Interviewer: The target is a transcription regulator from Lactiplantibacillus plantarum: MFTITATAQKYGVSNNALRYYESVGLIGPIKRDQNGIRQFSASDQEMVNRIVHLRQLGASIKEIQQYSFRPEEVTLERTVALKKISVTSKRRSRSTRGAN

The starting nanobody, numbered sequentially along its chain, is: QVQLQESGGGLVQPGGSLRLSCAASGSISKNNVMGWYRQTPGNQRELVATITYQGRAYYADSLKGRFTISRENAENTVYLQMNSLKPEDTAIYYCKYEEYENEDTSYDYWGQGTQVTVSS

Predicted structure:
């Protein structure tokens, strides 16, 4: 069991980032001890690690939320990687015209 | 800016019930966590419960399941139902509003507190 600060340090994120991930349902709810201090379990830390990895690959929080129930995280990683290398101007101009 | 107004505190006998309310007003976003904390003189503020905008609740282990947090998003109001009250529950209860904009930015707001006194 790790504190929020120890977890943040281990995975190279801020305490705010970890609270944000909990607030949007990507981790947790994180158990708290008798003093109200968050205690990150091994499984919580595994989830933090995977979130951090996907964020480093460029996944948005919405994308991670959409795939949070999938057992195959490889699928999300592949989808994110393909988006990074398969950028085309034709596709962007047609799909974003109404959004402007 | 967010303003918080607590209500529902007061004097109650042991075994009784109270329902605390906290209404948030101002610039309210849909990515907030609201909660209740309590404090006795000479001690640090302790967590009672939190609830996300989506309705996911968390309770401090020390409460033995006597308290229930809920929220009504249309009114930006959070509630704490307190049952089977004990003298040890006597404290000032503070509402907290936490807004998480992203991984780097958050805002915290506190209410003024409402007194709960449990005595015969």

Designer: All structures and effects here are computed predictions, and none has been confirmed by experiment.

Interviewer: What happens with R56I in CDR2, together with D104S and T105S in CDR3?

Designer: The design is predicted to bind more weakly than the start. The binder's Arg56 donates a hydrogen bond to the backbone of target Glu22, which isoleucine cannot do; it rests against target Pro29 instead. Positions 104 and 105 only graze target Asn16, before and after. The lost bond is a plausible cause, though the changes are not separated.

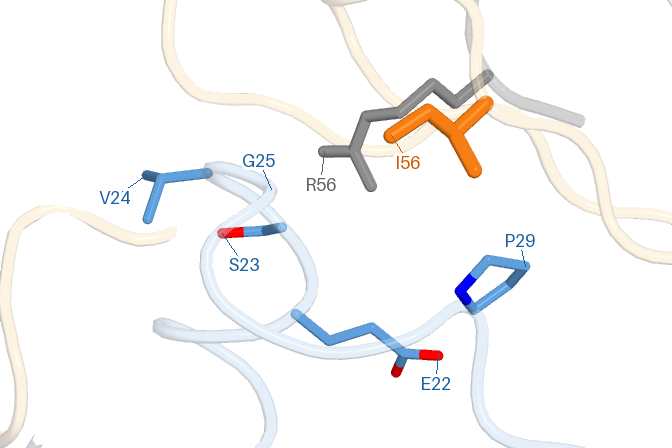
R56I near target Glu22 and Pro29, with the old side chain gray, the new one orange and target residues blue. Only one of the repeated predictions is pictured each time, with dashes for its possible hydrogen bonds; some don't hold up in repeat predictions, and the text doesn't count them.

Interviewer: How about N31G in CDR1 with E103Q in CDR3?

Designer: The modelled interface deteriorates sharply, and the binder has no reliable placement. Its Asn31 only skims the target, but Glu103 lies against target Ala17, Tyr20 and Tyr21, hydrogen-bonds to Tyr21 and forms a salt bridge with Arg55. Glutamine keeps the shape without the charge, making it the likelier culprit.

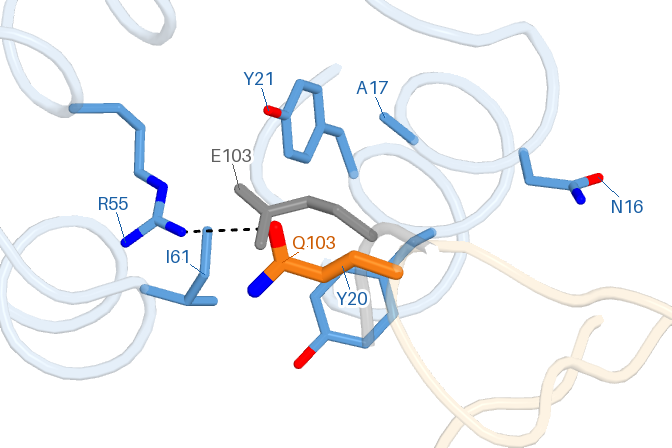
E103Q with target Ala17, Tyr20, Tyr21 and Arg55.

Interviewer: And Q54E in CDR2 with S106Y in CDR3?

Designer: Predicted binding is much weaker, with no dependable pose. The binder's Ser106 hydrogen-bonds to target Asn16, and a tyrosine ring may be too bulky there. Glutamate also adds a charge where Gln54 brushes target Ser23. Either could be responsible.

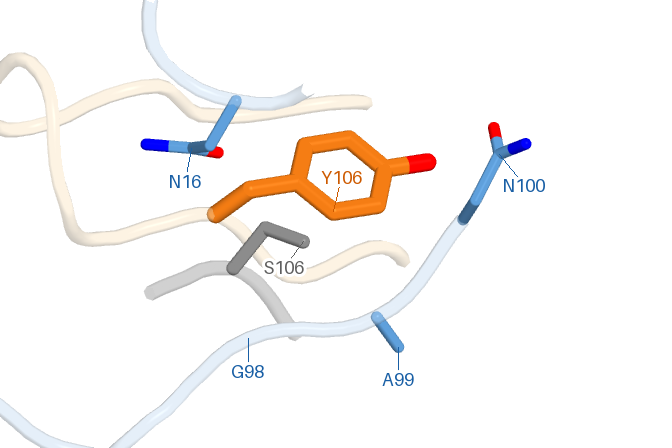
S106Y beside target Asn16.

Interviewer: What do Y58T and Y100D do?

Designer: They make the modelled interface far worse and leave the pose uncertain. The binder's Tyr58, in CDR2, lies along target Lys31 and Arg32 and hydrogen-bonds to the Arg32 backbone. Its Tyr100, in CDR3, covers Arg19, Tyr20 and Ser23 on a target helix. Short polar side chains probably cannot replace that much aromatic surface.

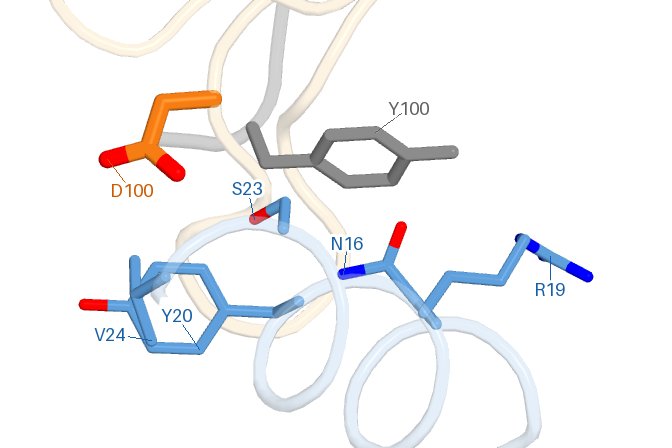
Y100D, overlaid on the earlier pose, with target Arg19, Tyr20 and Ser23.

Interviewer: What about R56L alone?

Designer: It is predicted to bind more weakly. Like isoleucine, leucine gives up the hydrogen bond to the backbone of target Glu22 and settles against Pro29. With the change isolated, it appears that a hydrophobic contact here does not make up for arginine's long, polar reach.

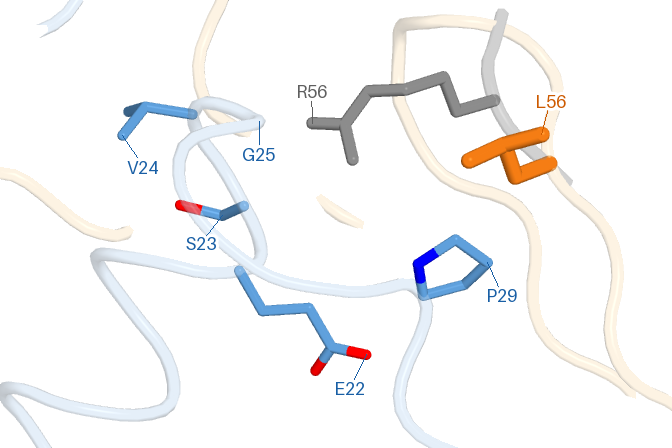
R56L near target Glu22 and Pro29.

Interviewer: How does V33I in CDR1 fare?

Designer: The modelled interface improves, and this becomes the running best. Valine touches target Ser23, while isoleucine, a carbon larger, also reaches Glu22. Other contacts appear too: binder Asn31 with target Val24, Leu47 with target Gly36, and Thr50 with target Arg32. The added bulk seems to fill a gap and seat the binder more snugly.

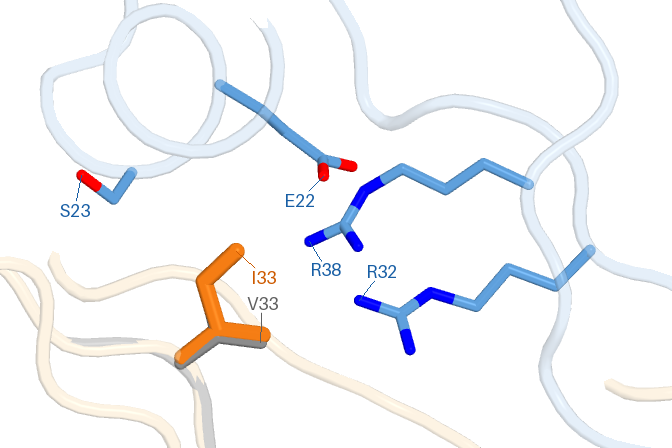
V33I, with the old binder overlaid on the new pose, near target Glu22, Ser23 and Arg32.

Interviewer: From there, what follows from I33S, N102M and D104Q?

Designer: Much weaker binding is predicted, and no trustworthy pose emerges. Serine lacks the hydrophobic bulk that Ile33 sets against target Glu22 and Ser23. In CDR3, Asn102 bonds to target Asn16 through its backbone, and Asp104 hardly meets that residue. Shrinking position 33 is a reasonable suspect, but the loop changes may contribute.

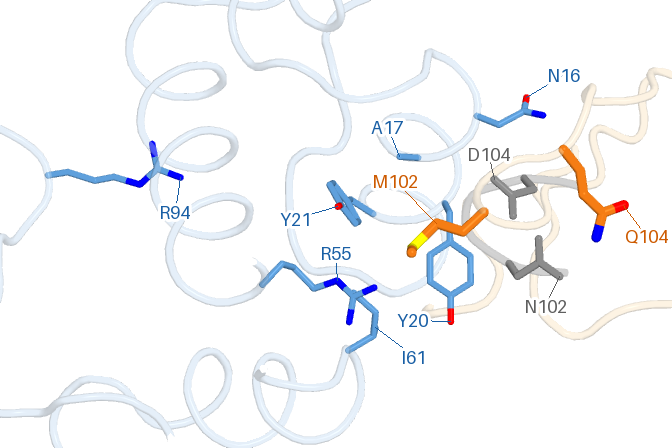
N102M and D104Q near target Asn16, Ala17, Tyr20 and Tyr21.

Interviewer: Suppose the changes are Y58W, Y100F and N102D?

Designer: The modelled interface deteriorates. Tryptophan stays against target Arg32 but loses the bond to its backbone and the contact with Lys31. Phenylalanine keeps the helix contacts, yet lacks the hydroxyl with which Tyr100 bonds to target Arg38 in the running best. Asp102 retains the backbone bond to target Asn16.

Elsewhere, binder Glu98 and Asp108 gain salt bridges to target Arg19, while binder Leu47, Thr50 and Glu98 lose links to the target loop around Arg32 and Gln34. The new charge pairs apparently do not compensate.

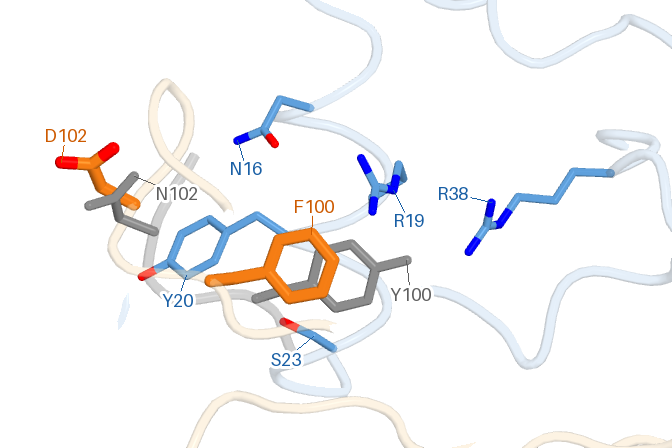
Y100F and N102D with target Asn16, Arg19, Tyr20 and Arg38.

Interviewer: And N102Y by itself?

Designer: That is predicted to bind more weakly. The ring gains contact with target Ala17, Tyr20 and Tyr21, but position 102 loses its backbone bond to target Asn16. Binder Glu103 also loses backbone bonds to target Ser14 and Asn16, and Tyr100 leaves target Ser23. Despite new polar contacts elsewhere, the ring seems to unsettle CDR3 by intruding on the patch Glu103 uses.

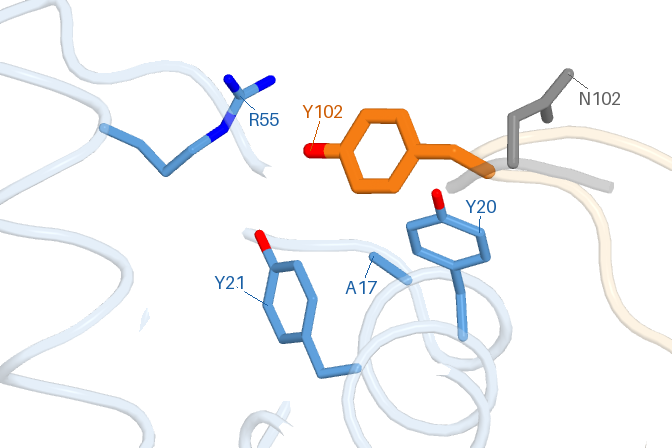
N102Y against target Ala17, Tyr20 and Tyr21.

Interviewer: What does Y107R in CDR3 do?

Designer: Predicted binding is essentially unchanged, so the running best stays. Neither side chain makes a lasting contact with the target, which fits the lack of effect.

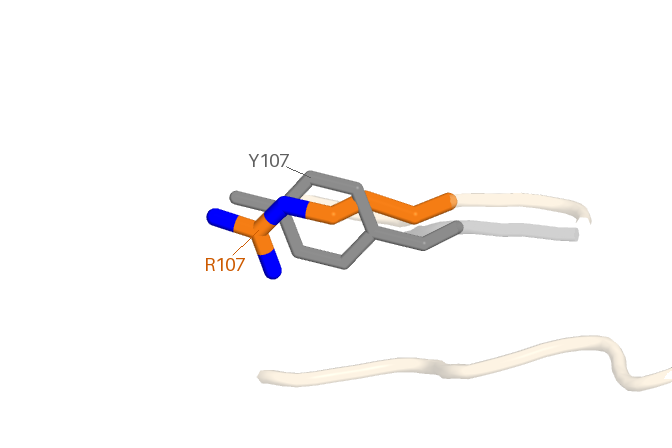
Y107R, with no target residue close enough to draw.

Interviewer: How about A57G in CDR2, with Y100F and N102I?

Designer: The modelled interface deteriorates badly, and the binder's position becomes unclear. Its Ala57 only brushes target Pro29, though glycine could loosen the loop. Phenylalanine again removes the hydroxyl that reaches target Arg38, and branched isoleucine may distort the backbone that bonds to target Asn16. Their shares cannot be told apart.

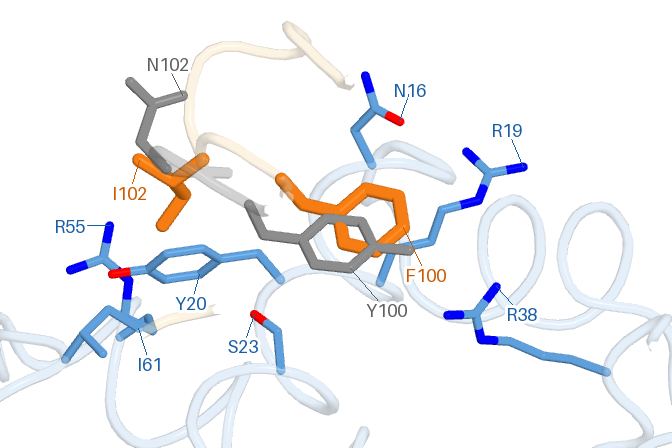
Y100F and N102I with target Asn16, Arg19, Tyr20 and Arg38.

Interviewer: What comes of N31T?

Designer: The modelled interface holds about level, and the change is not kept. The binder's Asn31 touches target Tyr20 and Val24, while threonine keeps only Val24. This small, neutral substitute seems to be tolerated.

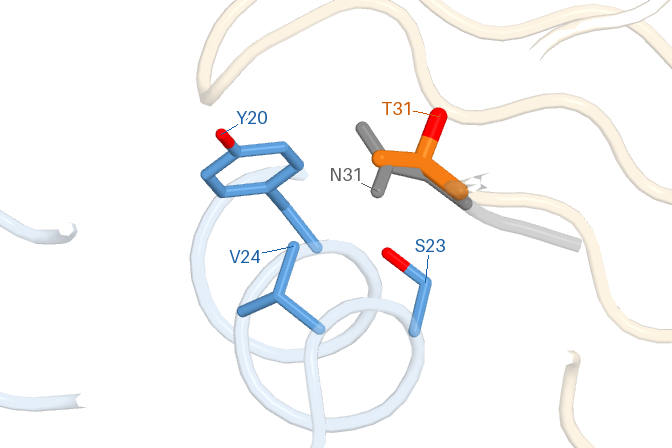
N31T near target Tyr20, Ser23 and Val24.

Interviewer: And N31D with T105K?

Designer: This pair is predicted to bind far more weakly. Asp31 still touches target Tyr20 and Val24, and Lys105, like threonine, only grazes target Asn16. Binder Gln54 loses a hydrogen bond to the backbone of target Ser23. The contacts hardly explain so large a drop, although a charge against that hydrophobic patch could be costly.

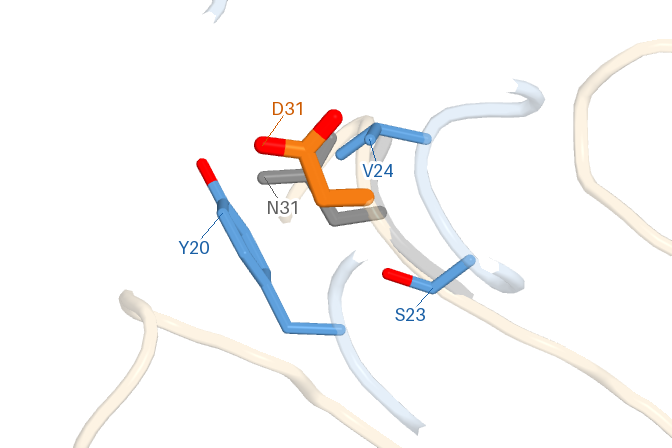
N31D near target Tyr20, Ser23 and Val24.

Interviewer: What about N31L, R56P and D104E?

Designer: The modelled interface suffers heavily, with no credible pose. In the running best, Arg56 lies against target Pro29 and bonds to the backbone of Gly28. Proline cannot donate that bond and may bend CDR2. Leucine alters the contact with target Tyr20 and Val24, while position 104 is peripheral. Proline is a suspect, but it is not isolated.

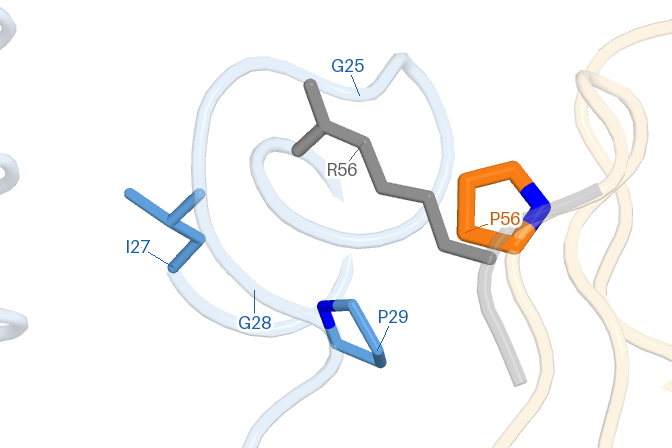
R56P beside target Gly28 and Pro29.

Interviewer: How do Y58R and E103N fare?

Designer: Predicted binding falls steeply, and the placement is again unreliable. Arginine replaces the binder's ring beside target Lys31 and Arg32, where like charges could repel. Asparagine is shorter than glutamate and neutral, so it cannot form the salt bridge to target Arg55. Either could account for the loss.

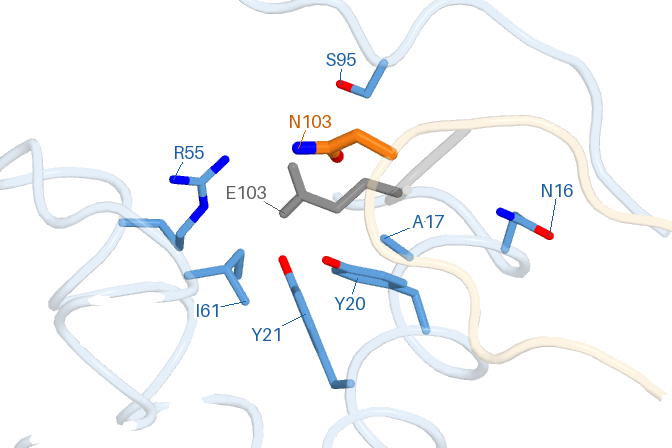
E103N, overlaid on the earlier pose, with target Tyr20, Tyr21 and Arg55.

Interviewer: What happens with K30G in CDR1, plus E99Y and Y107R in CDR3?

Designer: The design is predicted to bind more tightly, and all three changes enter the running best. None of these positions touches the target steadily, before or after. Binder Lys96 comes near the like-charged target Arg32, and Glu103 loses its backbone bond to target Ser14, so the contacts do not explain the gain. Y107R was neutral alone, which suggests the other changes or the combination, perhaps acting through loop shape.

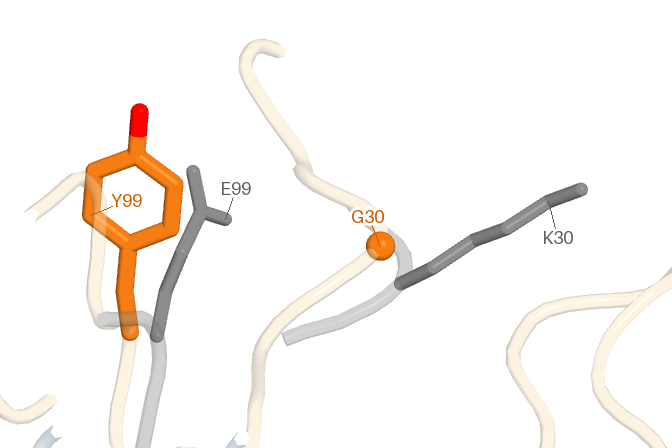
K30G and E99Y, with no target residue close enough to draw.

Interviewer: On that background, what do I33V, Q54F and D104S do?

Designer: The modelled interface deteriorates greatly. Valine gives up the contact with target Glu22, undoing an earlier gain. Phenylalanine loses Gln54's bond to the backbone of target Ser23 and only skims Gln65, while Ser104 stays marginal. Binder Tyr37, Leu47 and Thr50 also lose contacts with the target loop from Arg32 to Gly36. Glu103 regains its bond to target Ser14, but the losses on both helix and loop probably outweigh it.

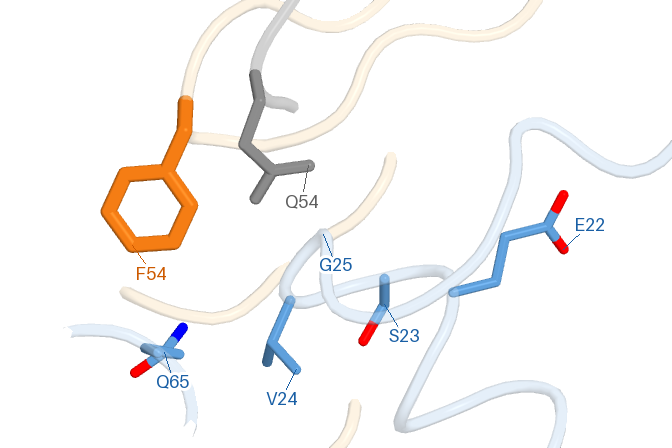
Q54F near target Ser23, Val24 and Gln65.

Interviewer: And N31T together with S106G?

Designer: Tighter binding is predicted, making this the running best. Where Asn31 now only skims target Tyr20, Ser23 and Val24, threonine sits against them and bonds to the Ser23 backbone. Gly106 bonds to target Asn16 through its backbone, replacing serine's bond. Binder Gln54 loses its bond to target Ser23, and Tyr100 its bond to target Arg38. N31T alone was neutral on an earlier background, so neither change can take sole credit.

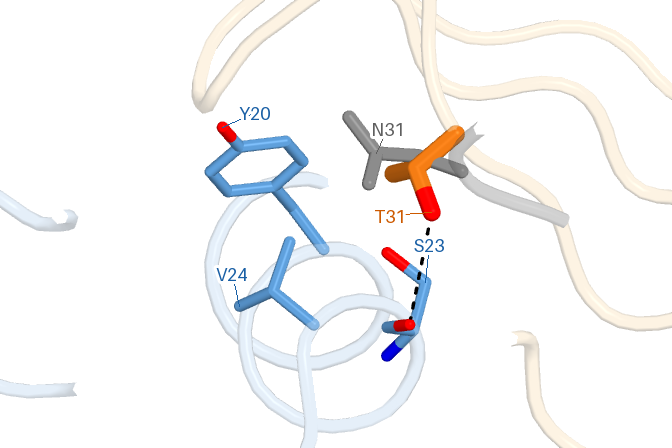
N31T with target Tyr20, Ser23 and Val24.

Interviewer: Which design is best overall?

Designer: That one, carrying K30G, N31T, V33I, E99Y, S106G and Y107R. It is predicted to bind far more tightly than the start, with a confidently modelled interface: QVQLQESGGGLVQPGGSLRLSCAASGSISGTNIMGWYRQTPGNQRELVATITYQGRAYYADSLKGRFTISRENAENTVYLQMNSLKPEDTAIYYCKYEYYENEDTGRDYWGQGTQVTVSS

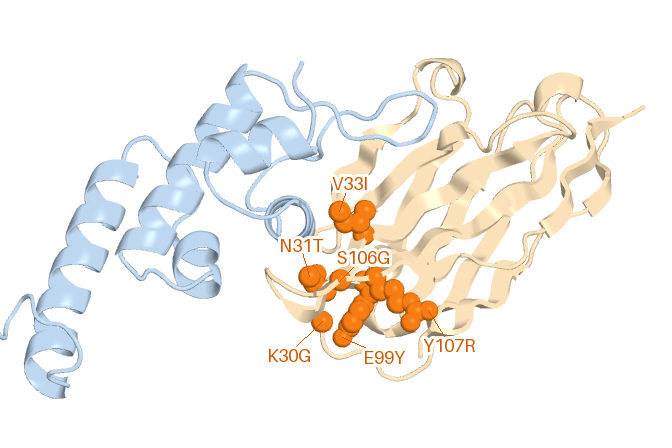
The final complex, with the target pale blue, the binder pale orange and the side chains that differ from the start as orange spheres.

Interviewer: What does this target want from a binder?

Designer: The predictions favor holding both the target helix from Asn16 to Val24 and the loop that follows. On the helix, they favor the binder's Glu103 bridging to target Arg55, Tyr100 covering target Arg19 and Tyr20, and Ile33 filling the space by target Glu22 and Ser23. A small, neutral residue suits position 31, while Asn102 and Gly106 offer backbone bonds to target Asn16.

On the target loop, they favor the binder's Arg56 beside Pro29, Tyr58 along Lys31 and Arg32, and Glu98 pairing with Arg32 and Arg38, supported by binder Tyr37, Leu47 and Thr50.

The clearest things to avoid are an aliphatic residue at binder position 56, tyrosine at 102 and a side chain smaller than isoleucine at 33. Removing the charge at 103, replacing the tyrosines at 58 and 100, or adding bulk at 106 also looks unfavorable, though that evidence comes only from combined changes.